Mutations in a minibinder against a Rhodothermus BP74 N-terminal domain-containing protein

The target is a BP74 N-terminal domain-containing protein from Rhodothermus.

Target sequence: MMRPTQRLPVEFLSNPAKIRLLTGVLLLLGLGACAGESPPEPRTFLFVHTATGALFRAQTSLPAVIAQAEAELDRPFSERRLFPIGPIARGDGGHNAPWSWHFVPDRWELVEVSIEVCDATPAYVEAHLDYFVDTLGSYCPWGARLVRSAEEARAELTP

Starting binder sequence: QRRFRLKLFNKFLSDGDSDLIERFKKVQDTIEKASIKDMDEAREIVKKIKEKYQEKFFKIKDKKKRKKLQKKMAKEVVKKLEEYLKELQ

Structure prediction before any mutation:
């Protein structure tokens, strides 16, 4: 019984063509990304809720949202208008401590106006997670603005 | 890159709402080309309408009633923004 062991298992797994095929299938599914370079690394952006001073973070790997956020950060704080909108999930998501909620990565966007009634302070969301996660399915803090750091937020909000 | 973006939750709109959707797009495109001052006025108009409806939304737990109310608010937003834009011309 010499053919199954040597040809199938090892040839299957370590054969350059078959490994390339399995890798190629994964790369074909992500070839658009690989053809455009490595997959975009997630970026985490900081927001201040201007009425309360509360800070929170949202993470995205979407190039259009990253570019929009970077352009907004390049504006003077007084000219910034964009706030995040999208679904939130329970837990800090590994990027939004100390909150018990986070914007679902890659599912939020930056807007200047929203029609939905999903506006609230970060603390109100924390106290009403079931409502924002399960009932509304969206959070849109109109008073939130991008900041480079907690220091910028403090400086811009303190008279 | 769009500076004035109305977020409309399409799940509250039906096939019969295509006119409302088209009017939203026109209003959004017009305000986006307008001055920063006009963008700020449009934001204030929408904010006032949302404040008018916000208390009602938090009192209603029925999903169907909330969807109906959200559509009513969206219609009022479009109408008020269209009225504002007519004053600019």
């Amino acid at each position: 019984m010499m053919r199954p062991t040597q040809r199938l298992p090892v040839e299957f797994l370590s054969n350059p063509a078959k490994i390339r095929l399995l890798t190629g299938v994964l790369l074909l599914l992500g070839l658009g990304a690989c053809a455009g370079e490595s997959p975009p690394e997630p970026r985490t952006f900081l927001f201040v809720h201007t009425a309360t001073g509360a800070l929170f973070r949202a993470q995205t790997s979407l190039p259009a949202v990253i570019a929009q956020a970077e352009a907004e950060l390049d504006r003077p704080f007084s000219e910034r208008r964009l706030f995040p909108i999208g679904p939130i999930a329970r837990g800090d998501g590994g990027h939004n401590a100390p909150w018990s909620w986070h914007f679902v990565p890659d599912r939020w966007e930056l807007v200047e106006v929203s029609i939905e009634v999903c506006d609230a302070t970060p603390a109100y969301v924390e106290a009403h997670l079931d409502y924002f996660v399960d009932t509304l399915g969206s959070y849109c803090p109109w008073g939130a603005r991008l900041v480079r750091s907690a220091e910028e937020a403090r400086a811009e909000l303190t008279p | 890159q769009r500076r004035f973006r109305l977020k409309l939750f399409n799940k509250f709109l039906s096939d019969g709402d295509s006119d409302l959707i088209e009017r939203f797009k026109k209003v959004q495109d017009t305000i986006e080309k307008a001055s920063i001052k006009d963008m700020d006025e449009a934001r204030e108009i929408v904010k006032k309408i949302k404040e008018k409806y916000q208390e009602k939304f938090f009192k209603i737990k029925d999903k169907k009633k909330r969807k109906k109310l959200q559509k009513k608010m969206a219609k009022e937003v479009v109408k008020k923004l269209e009225e504002y834009l007519k004053e600019l011309q």

All structures and effects are computed rather than measured, with each effect inferred by comparing predicted interfaces.

1. The starting binder receives Arg3Tyr + Phe24Val + Arg43Gln. Loop residue Arg3 grazes target Glu112, and Phe24 in helix 1 rests on target Ile115. Arg43 in helix 2 lies against target Arg81 and Val113 and forms a salt bridge with Glu112. The variant is a poorer predicted binder and is dropped. It cannot be placed reliably on the target, so lost hydrophobic bulk and lost charge pairing are only possible explanations.

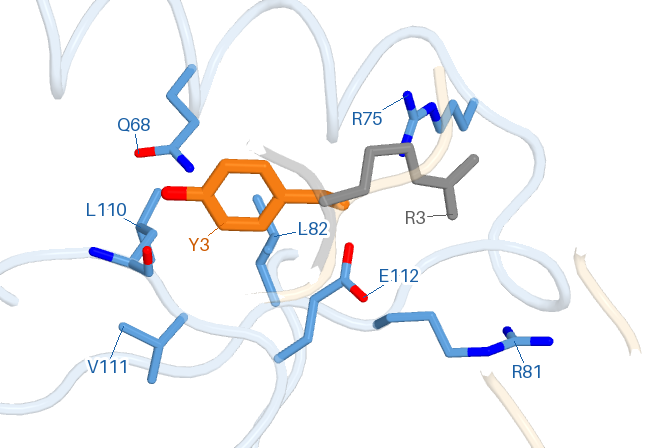
Arg3Tyr is overlaid on the earlier pose near target Arg75, Arg81 and Glu112, with the old side chain gray, the new one orange and target residues blue. Only one of the repeated predictions is pictured each time, with dashes for its possible hydrogen bonds; the discussion ignores those that don't recur across predictions.

2. Lys50Asn + Met73Leu is also made in the starting binder. Lys50 in helix 2 hydrogen-bonds to target Ser114 and Glu116 and touches Trp142, while Met73 in helix 3 contacts target Ile115 and Val117. The pair is predicted to boost binding, giving the best design so far. In a shifted pose, Asn50 bonds to the target's Ser114 backbone and meets Val117, and Leu73 keeps the Ile115 contact. Shorter side chains may fit this target loop more closely, though neither mutation is isolated.

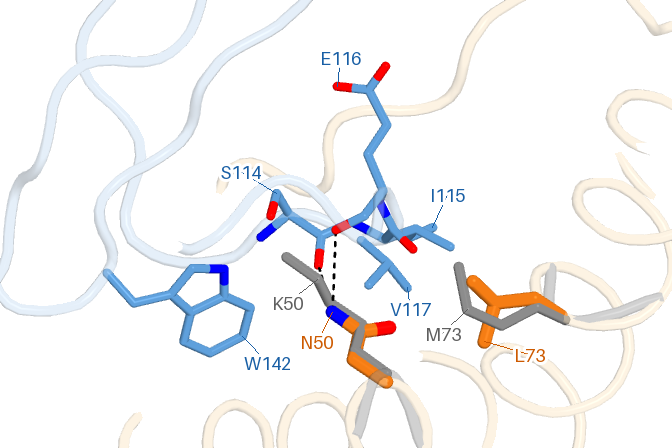
Lys50Asn + Met73Leu is shown beside target Ser114, Ile115 and Val117, with the old binder overlaid on the new pose.

3. Gln54Arg + Phe57Ile changes two helix 2 residues that lie against target Val117. By the model, the variant is less likely to bind, and it is set aside. Both new residues still touch Val117, and Arg54 pairs with target Asp119. However, the pose moves and binder Arg2 loses its salt bridge to target Glu112. The new charge pair may not compensate for this and for the missing aromatic ring.

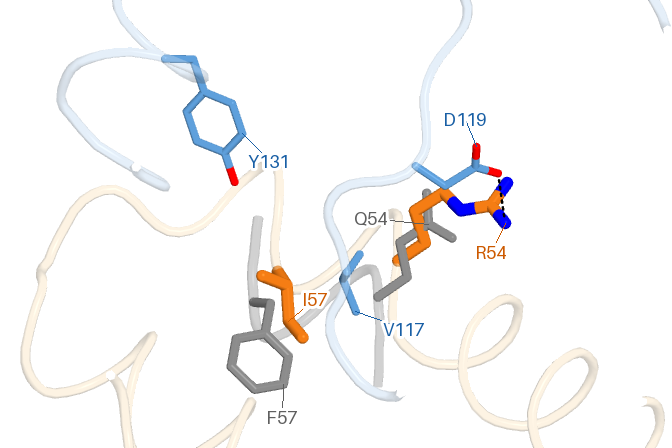
Gln54Arg + Phe57Ile is shown with target Val117, Asp119 and Tyr131.

4. Phe9Tyr + Arg66Gln alters a loop residue resting on target Glu116 and a helix 3 residue skimming target Tyr131, Thr135 and Leu136. Predicted binding is about the same, and neither mutation is kept. With the pose shifted, Tyr9 also reaches target Ile85 and Ser138, and Gln66 hydrogen-bonds to target Tyr131. These additions bring no clear benefit, so more contact need not mean a better design.

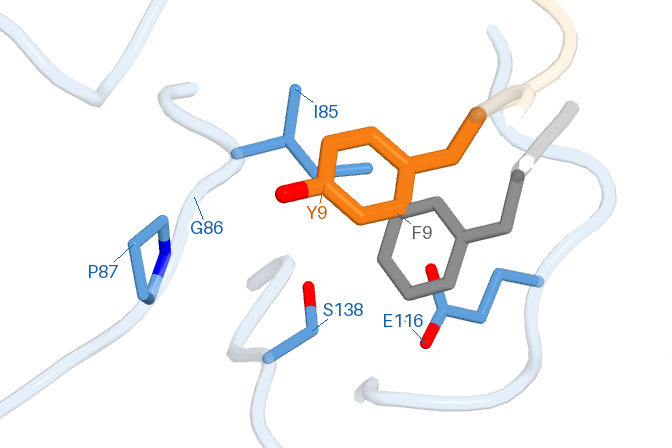
Phe9Tyr is shown near target Ile85, Glu116 and Ser138, with the old binder overlaid on the new pose.

5. This round tests Leu6Met + Lys7His + Arg43Lys. In the binder's N-terminal loop, Leu6 contacts target Val113 and Ile115, while Lys7 touches target Ile85, pairs with Glu109 and bonds to the Ile115 backbone. Arg43 lies against target Arg81, Glu112 and Val113. The result is a much better predicted binder and becomes the best design so far. His7 sits among target Ile85, Val111 and Ser114, hydrogen-bonds to Glu109, and makes backbone bonds with Val113 and Ile115. Met6 and Lys43 both touch target Val113, with Lys43 now near target Arg145 instead of Arg81. Fuller backbone pairing or eased repulsion from Arg81 may contribute, but the credit cannot be divided.

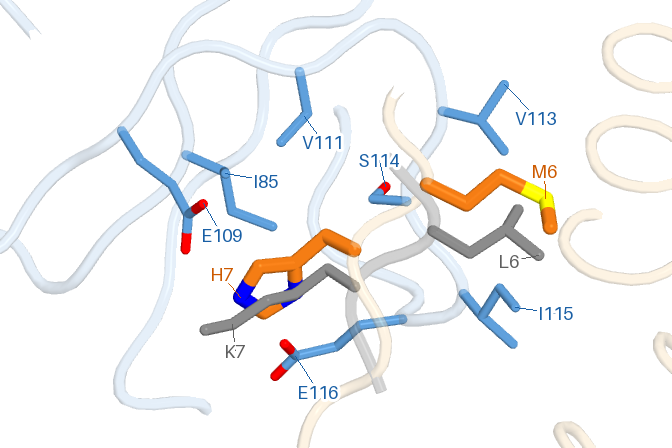
Leu6Met + Lys7His is shown with target Ile85, Glu109, Val111, Val113 and Ile115.

6. Gln54Arg + Phe57Ile is applied to the round 5 design, in which both original residues still contact target Val117. The pair is predicted to be highly damaging and is discarded. Arg54 bonds to the backbone of target Asp119, Ile57 hardly reaches Val117, and binder His7 no longer packs against target Glu109. Isoleucine may be too short to replace the phenyl ring.

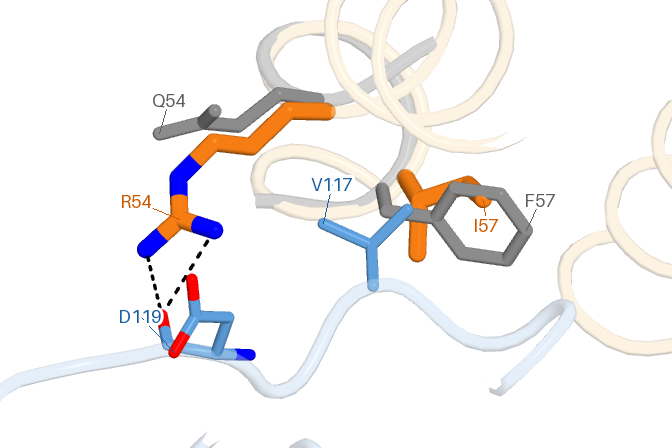
Gln54Arg + Phe57Ile is shown by target Val117 and Asp119, with the old binder overlaid on the new pose.

7. Lys11Arg + Ile36Glu + Gln70His changes residues at the interface margin. Loop residue Lys11 brushes target Leu136 and Gly137, Ile36 in helix 2 target Arg81, and Gln70 in helix 3 target Glu116. The combination is predicted to diminish binding and is not retained. Arg11 forms a salt bridge with target Glu116, His70 remains marginal, and Glu36 has no lasting target contact. These contacts do not explain the decline.

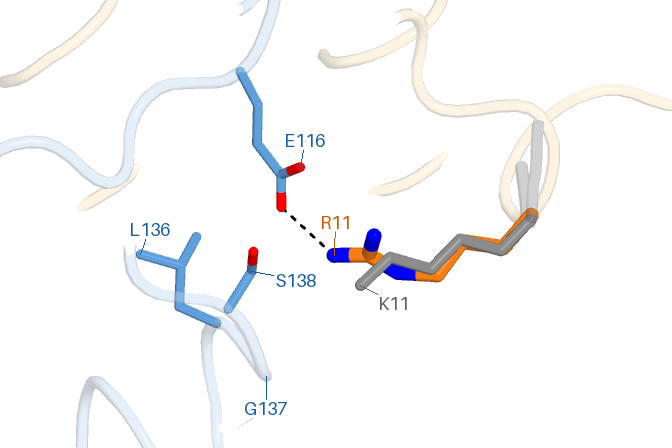
Lys11Arg is shown with target Glu116, Leu136 and Gly137.

8. In Ile60Val + Arg66Val, both old residues meet target Thr135, loop residue Ile60 only lightly. The mutations are predicted to be tolerated, without clear gain, and are not carried forward. The binder shifts, bringing Val66 against target Leu136 and allowing Val60 a backbone hydrogen bond to target Tyr131. Binder Asp40 loses its salt bridge to target Arg81, so gains and losses may cancel.

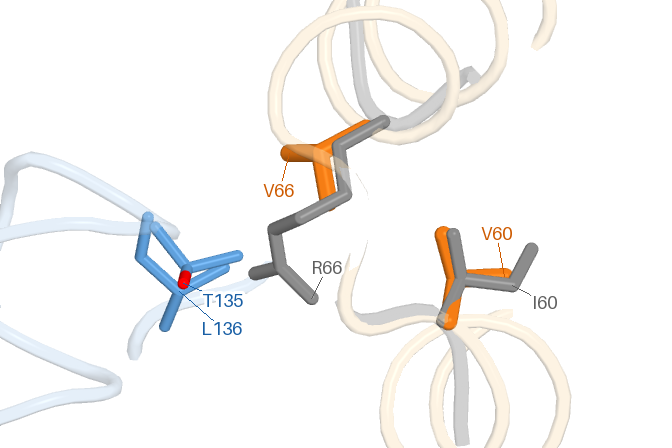
Ile60Val + Arg66Val is shown near target Thr135 and Leu136, with the old binder overlaid on the new pose.

9. Lys11Arg + Gln54Arg replaces the lysine bordering target Leu136 and Gly137 and the glutamine on target Val117. The model finds the variant about as likely to bind, so the round 5 design stands. Arg11 pairs with target Glu116 and bonds to the Leu136 backbone, while Arg54 stays on Val117. Tolerance of these arginines suggests that their companion mutations caused the losses in rounds 6 and 7.

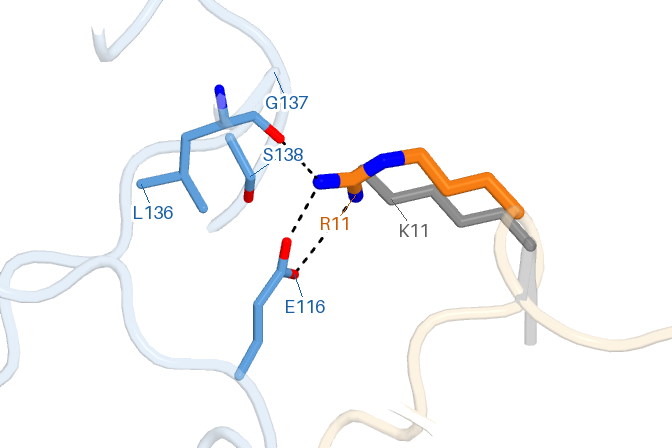
Lys11Arg is shown beside target Glu116, Leu136 and Ser138.

10. Phe9Lys + Lys43Leu removes a ring lying on target Glu116 and a lysine touching target Val113 near Arg145. This is a far poorer predicted binder and is dropped. Lys9 keeps the Glu116 contact and bonds to the backbone of target Gly137, and Leu43 lies against target Glu112 and Val113. Binder Arg5 loses its backbone bond to Glu112, and binder Asp40 its salt bridge to Arg81. A nonpolar residue may be a poor neighbor for acidic Glu112.

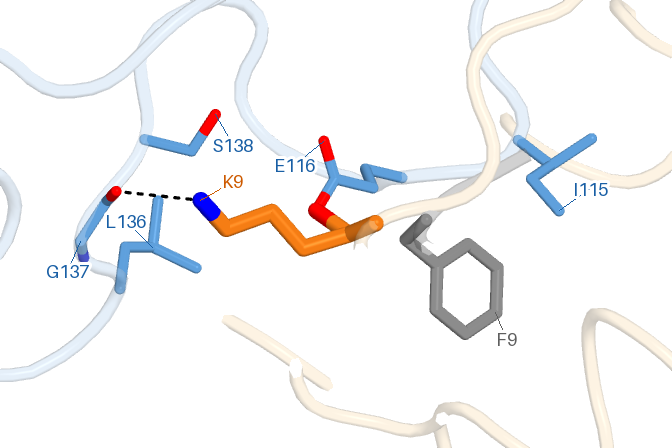
Phe9Lys is shown with target Ile115, Glu116 and Gly137.

11. Lys43Leu + Ala74Ile changes the same lysine on target Val113, along with a helix 3 alanine that just reaches target Ile115. Binding is predicted to diminish sharply, and both mutations are discarded. No dependable pose emerges. The recurrence of Leu43 casts suspicion on it, although the bulkier Ile74 could also crowd the binder's core or the interface.

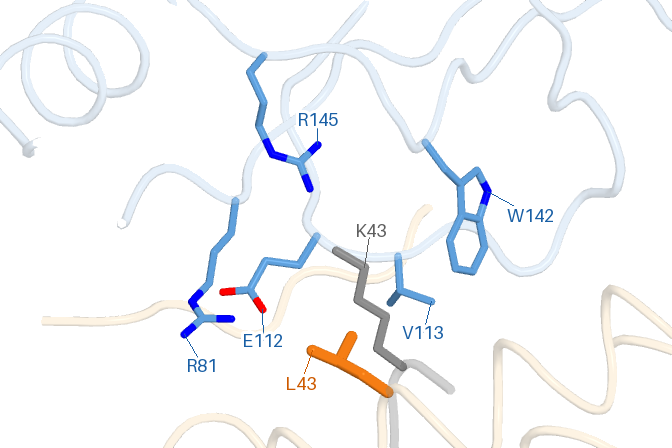
Lys43Leu is shown among target Arg81, Glu112, Val113 and Arg145.

12. Phe12Lys + Lys43Met replaces a loop residue in faint contact with target Glu116 and, again, the lysine on target Val113. The variant is much less likely to bind, by the model, and is not kept. The pose shifts, Lys12 finds no stable partner, and Met43 contacts target Glu112 and Val113. Methionine resembles lysine in length and flexibility, which suggests that charge matters here, though the loss of Phe12 may contribute.

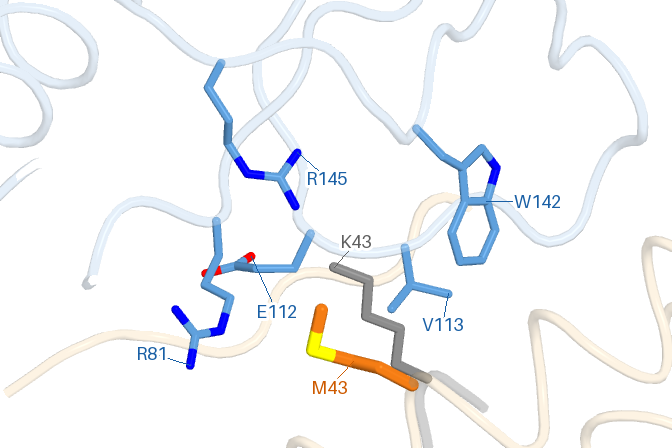
Lys43Met is shown with target Glu112, Val113, Trp142 and Arg145.

13. The mutations are Met6Gln + His7Ile + Phe24Met. Met6 rests on target Val113 and Phe24 on target Ile115, while His7 bonds to target Glu109 and the backbone of Val113 and Ile115. The set is predicted to be severely damaging and is dropped. In the altered pose, Met24 keeps its contact, but Gln6 only grazes target Glu112, and Ile7 touches Val113 without the former hydrogen bonds. Binder Phe4 and Arg5 lose contacts too, suggesting that the N-terminal loop has slipped out of alignment.

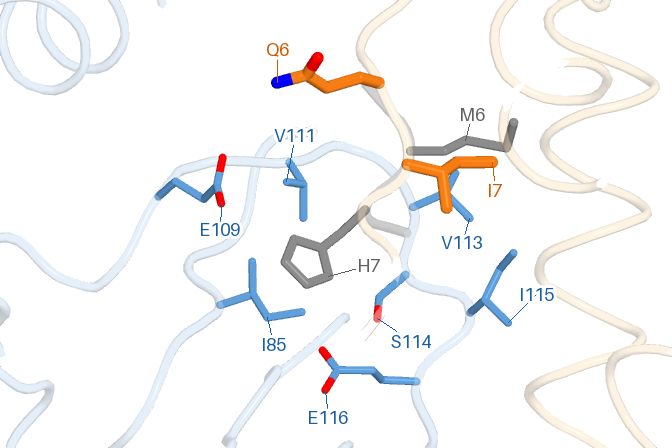
Met6Gln + His7Ile is shown with target Glu109, Val111, Val113 and Ile115.

14. Asn50Asp + Tyr53Arg falls in helix 2, where Asn50 bonds to the backbone of target Ser114 and contacts Val117, which Tyr53 only brushes. A much poorer predicted binder results and is set aside. Arg53 bonds to the target backbone at Val117 and Asp119, but Asp50 loses the Ser114 bond and sits near the like-charged Asp119. The pose shifts and binder His7 loses its backbone pairing. That loss and the repulsion probably outweigh the new bonds.

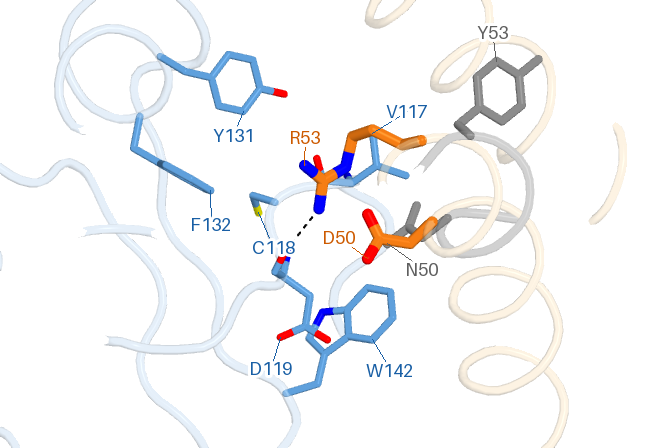
Asn50Asp + Tyr53Arg is shown near target Val117, Asp119 and Trp142, with the old binder overlaid on the new pose.

15. This round combines Phe4Tyr + His7Lys + Phe57Tyr. Loop residue Phe4 covers target Glu112 and Val113, His7 bonds to target Glu109, Val113 and Ile115, and Phe57 contacts target Val117. The mutations are predicted to diminish binding greatly, and none is retained. Lys7 preserves the backbone pairing and forms a salt bridge with Glu109. Tyr4 leaves Val113 for target Arg81, and Tyr57 adds contacts with target Tyr131 and Leu136. The added hydroxyls may suit these valine-facing positions poorly.

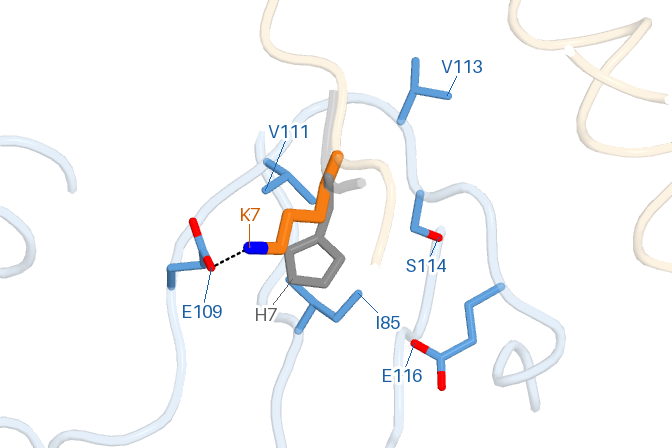
His7Lys is shown with target Ile85, Glu109, Val111 and Val113.

16. Gln1Leu + Phe57Gln changes the binder's first residue, which has no persistent target contact, and the ring on target Val117. By the model, binding is far less likely, and the round 5 design remains the best design so far. Leu1 skims target Arg75, while Gln57 touches Val117 and bonds to its backbone. As with isoleucine and tyrosine, the result suggests that position 57 prefers a large, wholly nonpolar ring.

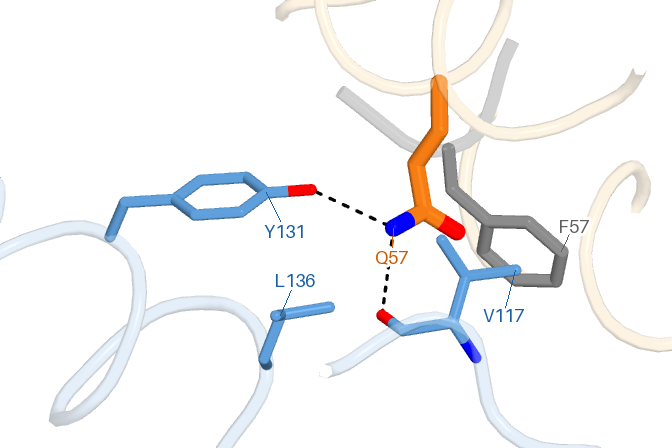
Phe57Gln is shown with target Val117, Tyr131 and Leu136.

17. Phe4Met + Lys43Met replaces two residues on target Val113, of which Phe4 also meets Glu112. The pair is predicted to be very damaging and is discarded. Both methionines touch Val113 and Met43 reaches Glu112, but packing is lost between binder His7 and target Glu109, and between binder Asn50 and target Val117. Every variant with an uncharged residue 43 has fared worse, which points to a role for the charge, though always alongside other mutations.

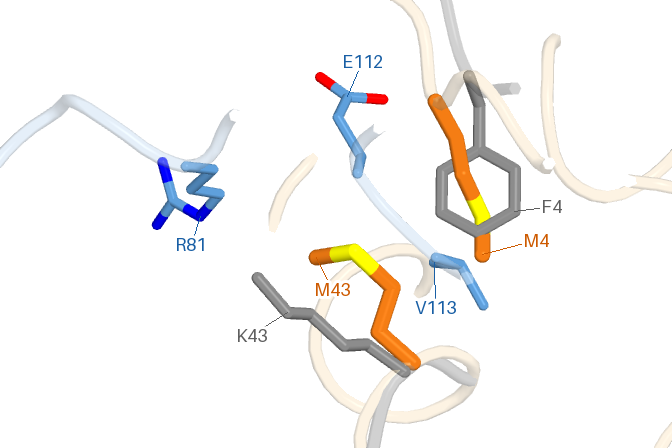
Phe4Met + Lys43Met is shown by target Arg81, Glu112 and Val113, with the old binder overlaid on the new pose.

18. His7Lys + Phe9Ala changes the histidine bonded to target Glu109, Val113 and Ile115, and the ring on target Glu116. The pair is predicted to be advantageous and is kept. Lys7 forms a salt bridge with Glu109 while retaining the backbone pairing, and Ala9 still touches Glu116. Binder Arg2 gains a salt bridge to target Glu112, and binder Leu8 meets target Ile115. A smaller residue 9 may let the loop settle, though neither mutation is isolated. The result also suggests that the tyrosines were the difficulty in round 15.

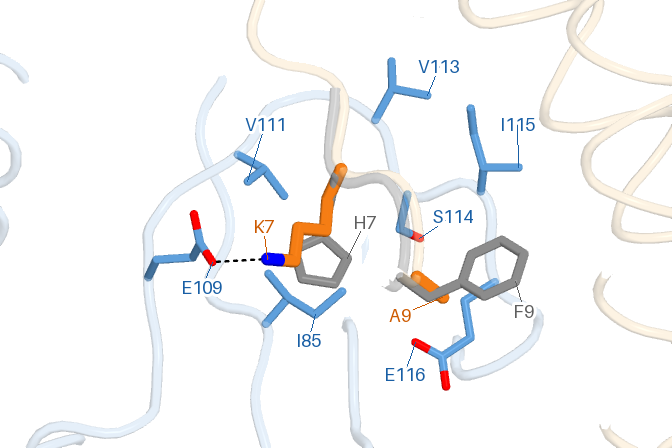
His7Lys + Phe9Ala is shown with target Glu109, Val113, Ile115 and Glu116.

The best design overall comes from round 18 and is a far better predicted binder than the start, with a confidently modelled interface. It carries Leu6Met + Phe9Ala + Arg43Lys + Lys50Asn + Met73Leu, position 7 having returned to lysine.

Final binder sequence: QRRFRMKLANKFLSDGDSDLIERFKKVQDTIEKASIKDMDEAKEIVKKINEKYQEKFFKIKDKKKRKKLQKKLAKEVVKKLEEYLKELQ

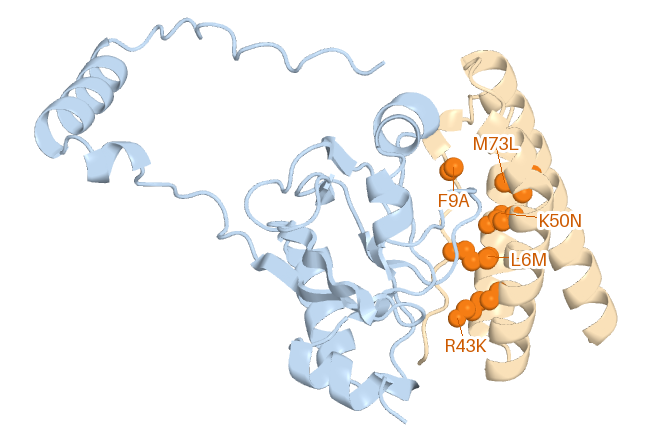
The final complex is shown with the target pale blue, the binder pale orange and side chains that differ from the start as orange spheres.

The predictions favor a binder that holds the target loop from Glu112 to Val117 through backbone pairing and nonpolar packing. Binder residues 5 and 7 supply the pairing, with lysine or histidine at 7 also engaging target Glu109. Binder Phe4, Met6 and Val46 cover target Val113; Leu8, Phe24, Leu73 and Val77 surround target Ile115; and Phe57 rests on target Val117. Around this core, the favored design has a neutral asparagine at 50 bonding to the target backbone, positive residues at 2 and 43 beside target Glu112, and aspartate at 40 opposite target Arg81. Alanine suffices at 9.

The predictions disfavor an uncharged residue at 43, an acid at 50, replacement of Phe4 or Phe57, and changes that break the backbone pairing. Extra polar contacts at the margin bring no evident gain. Because the mutations were always tested in combination, each preference remains an inference.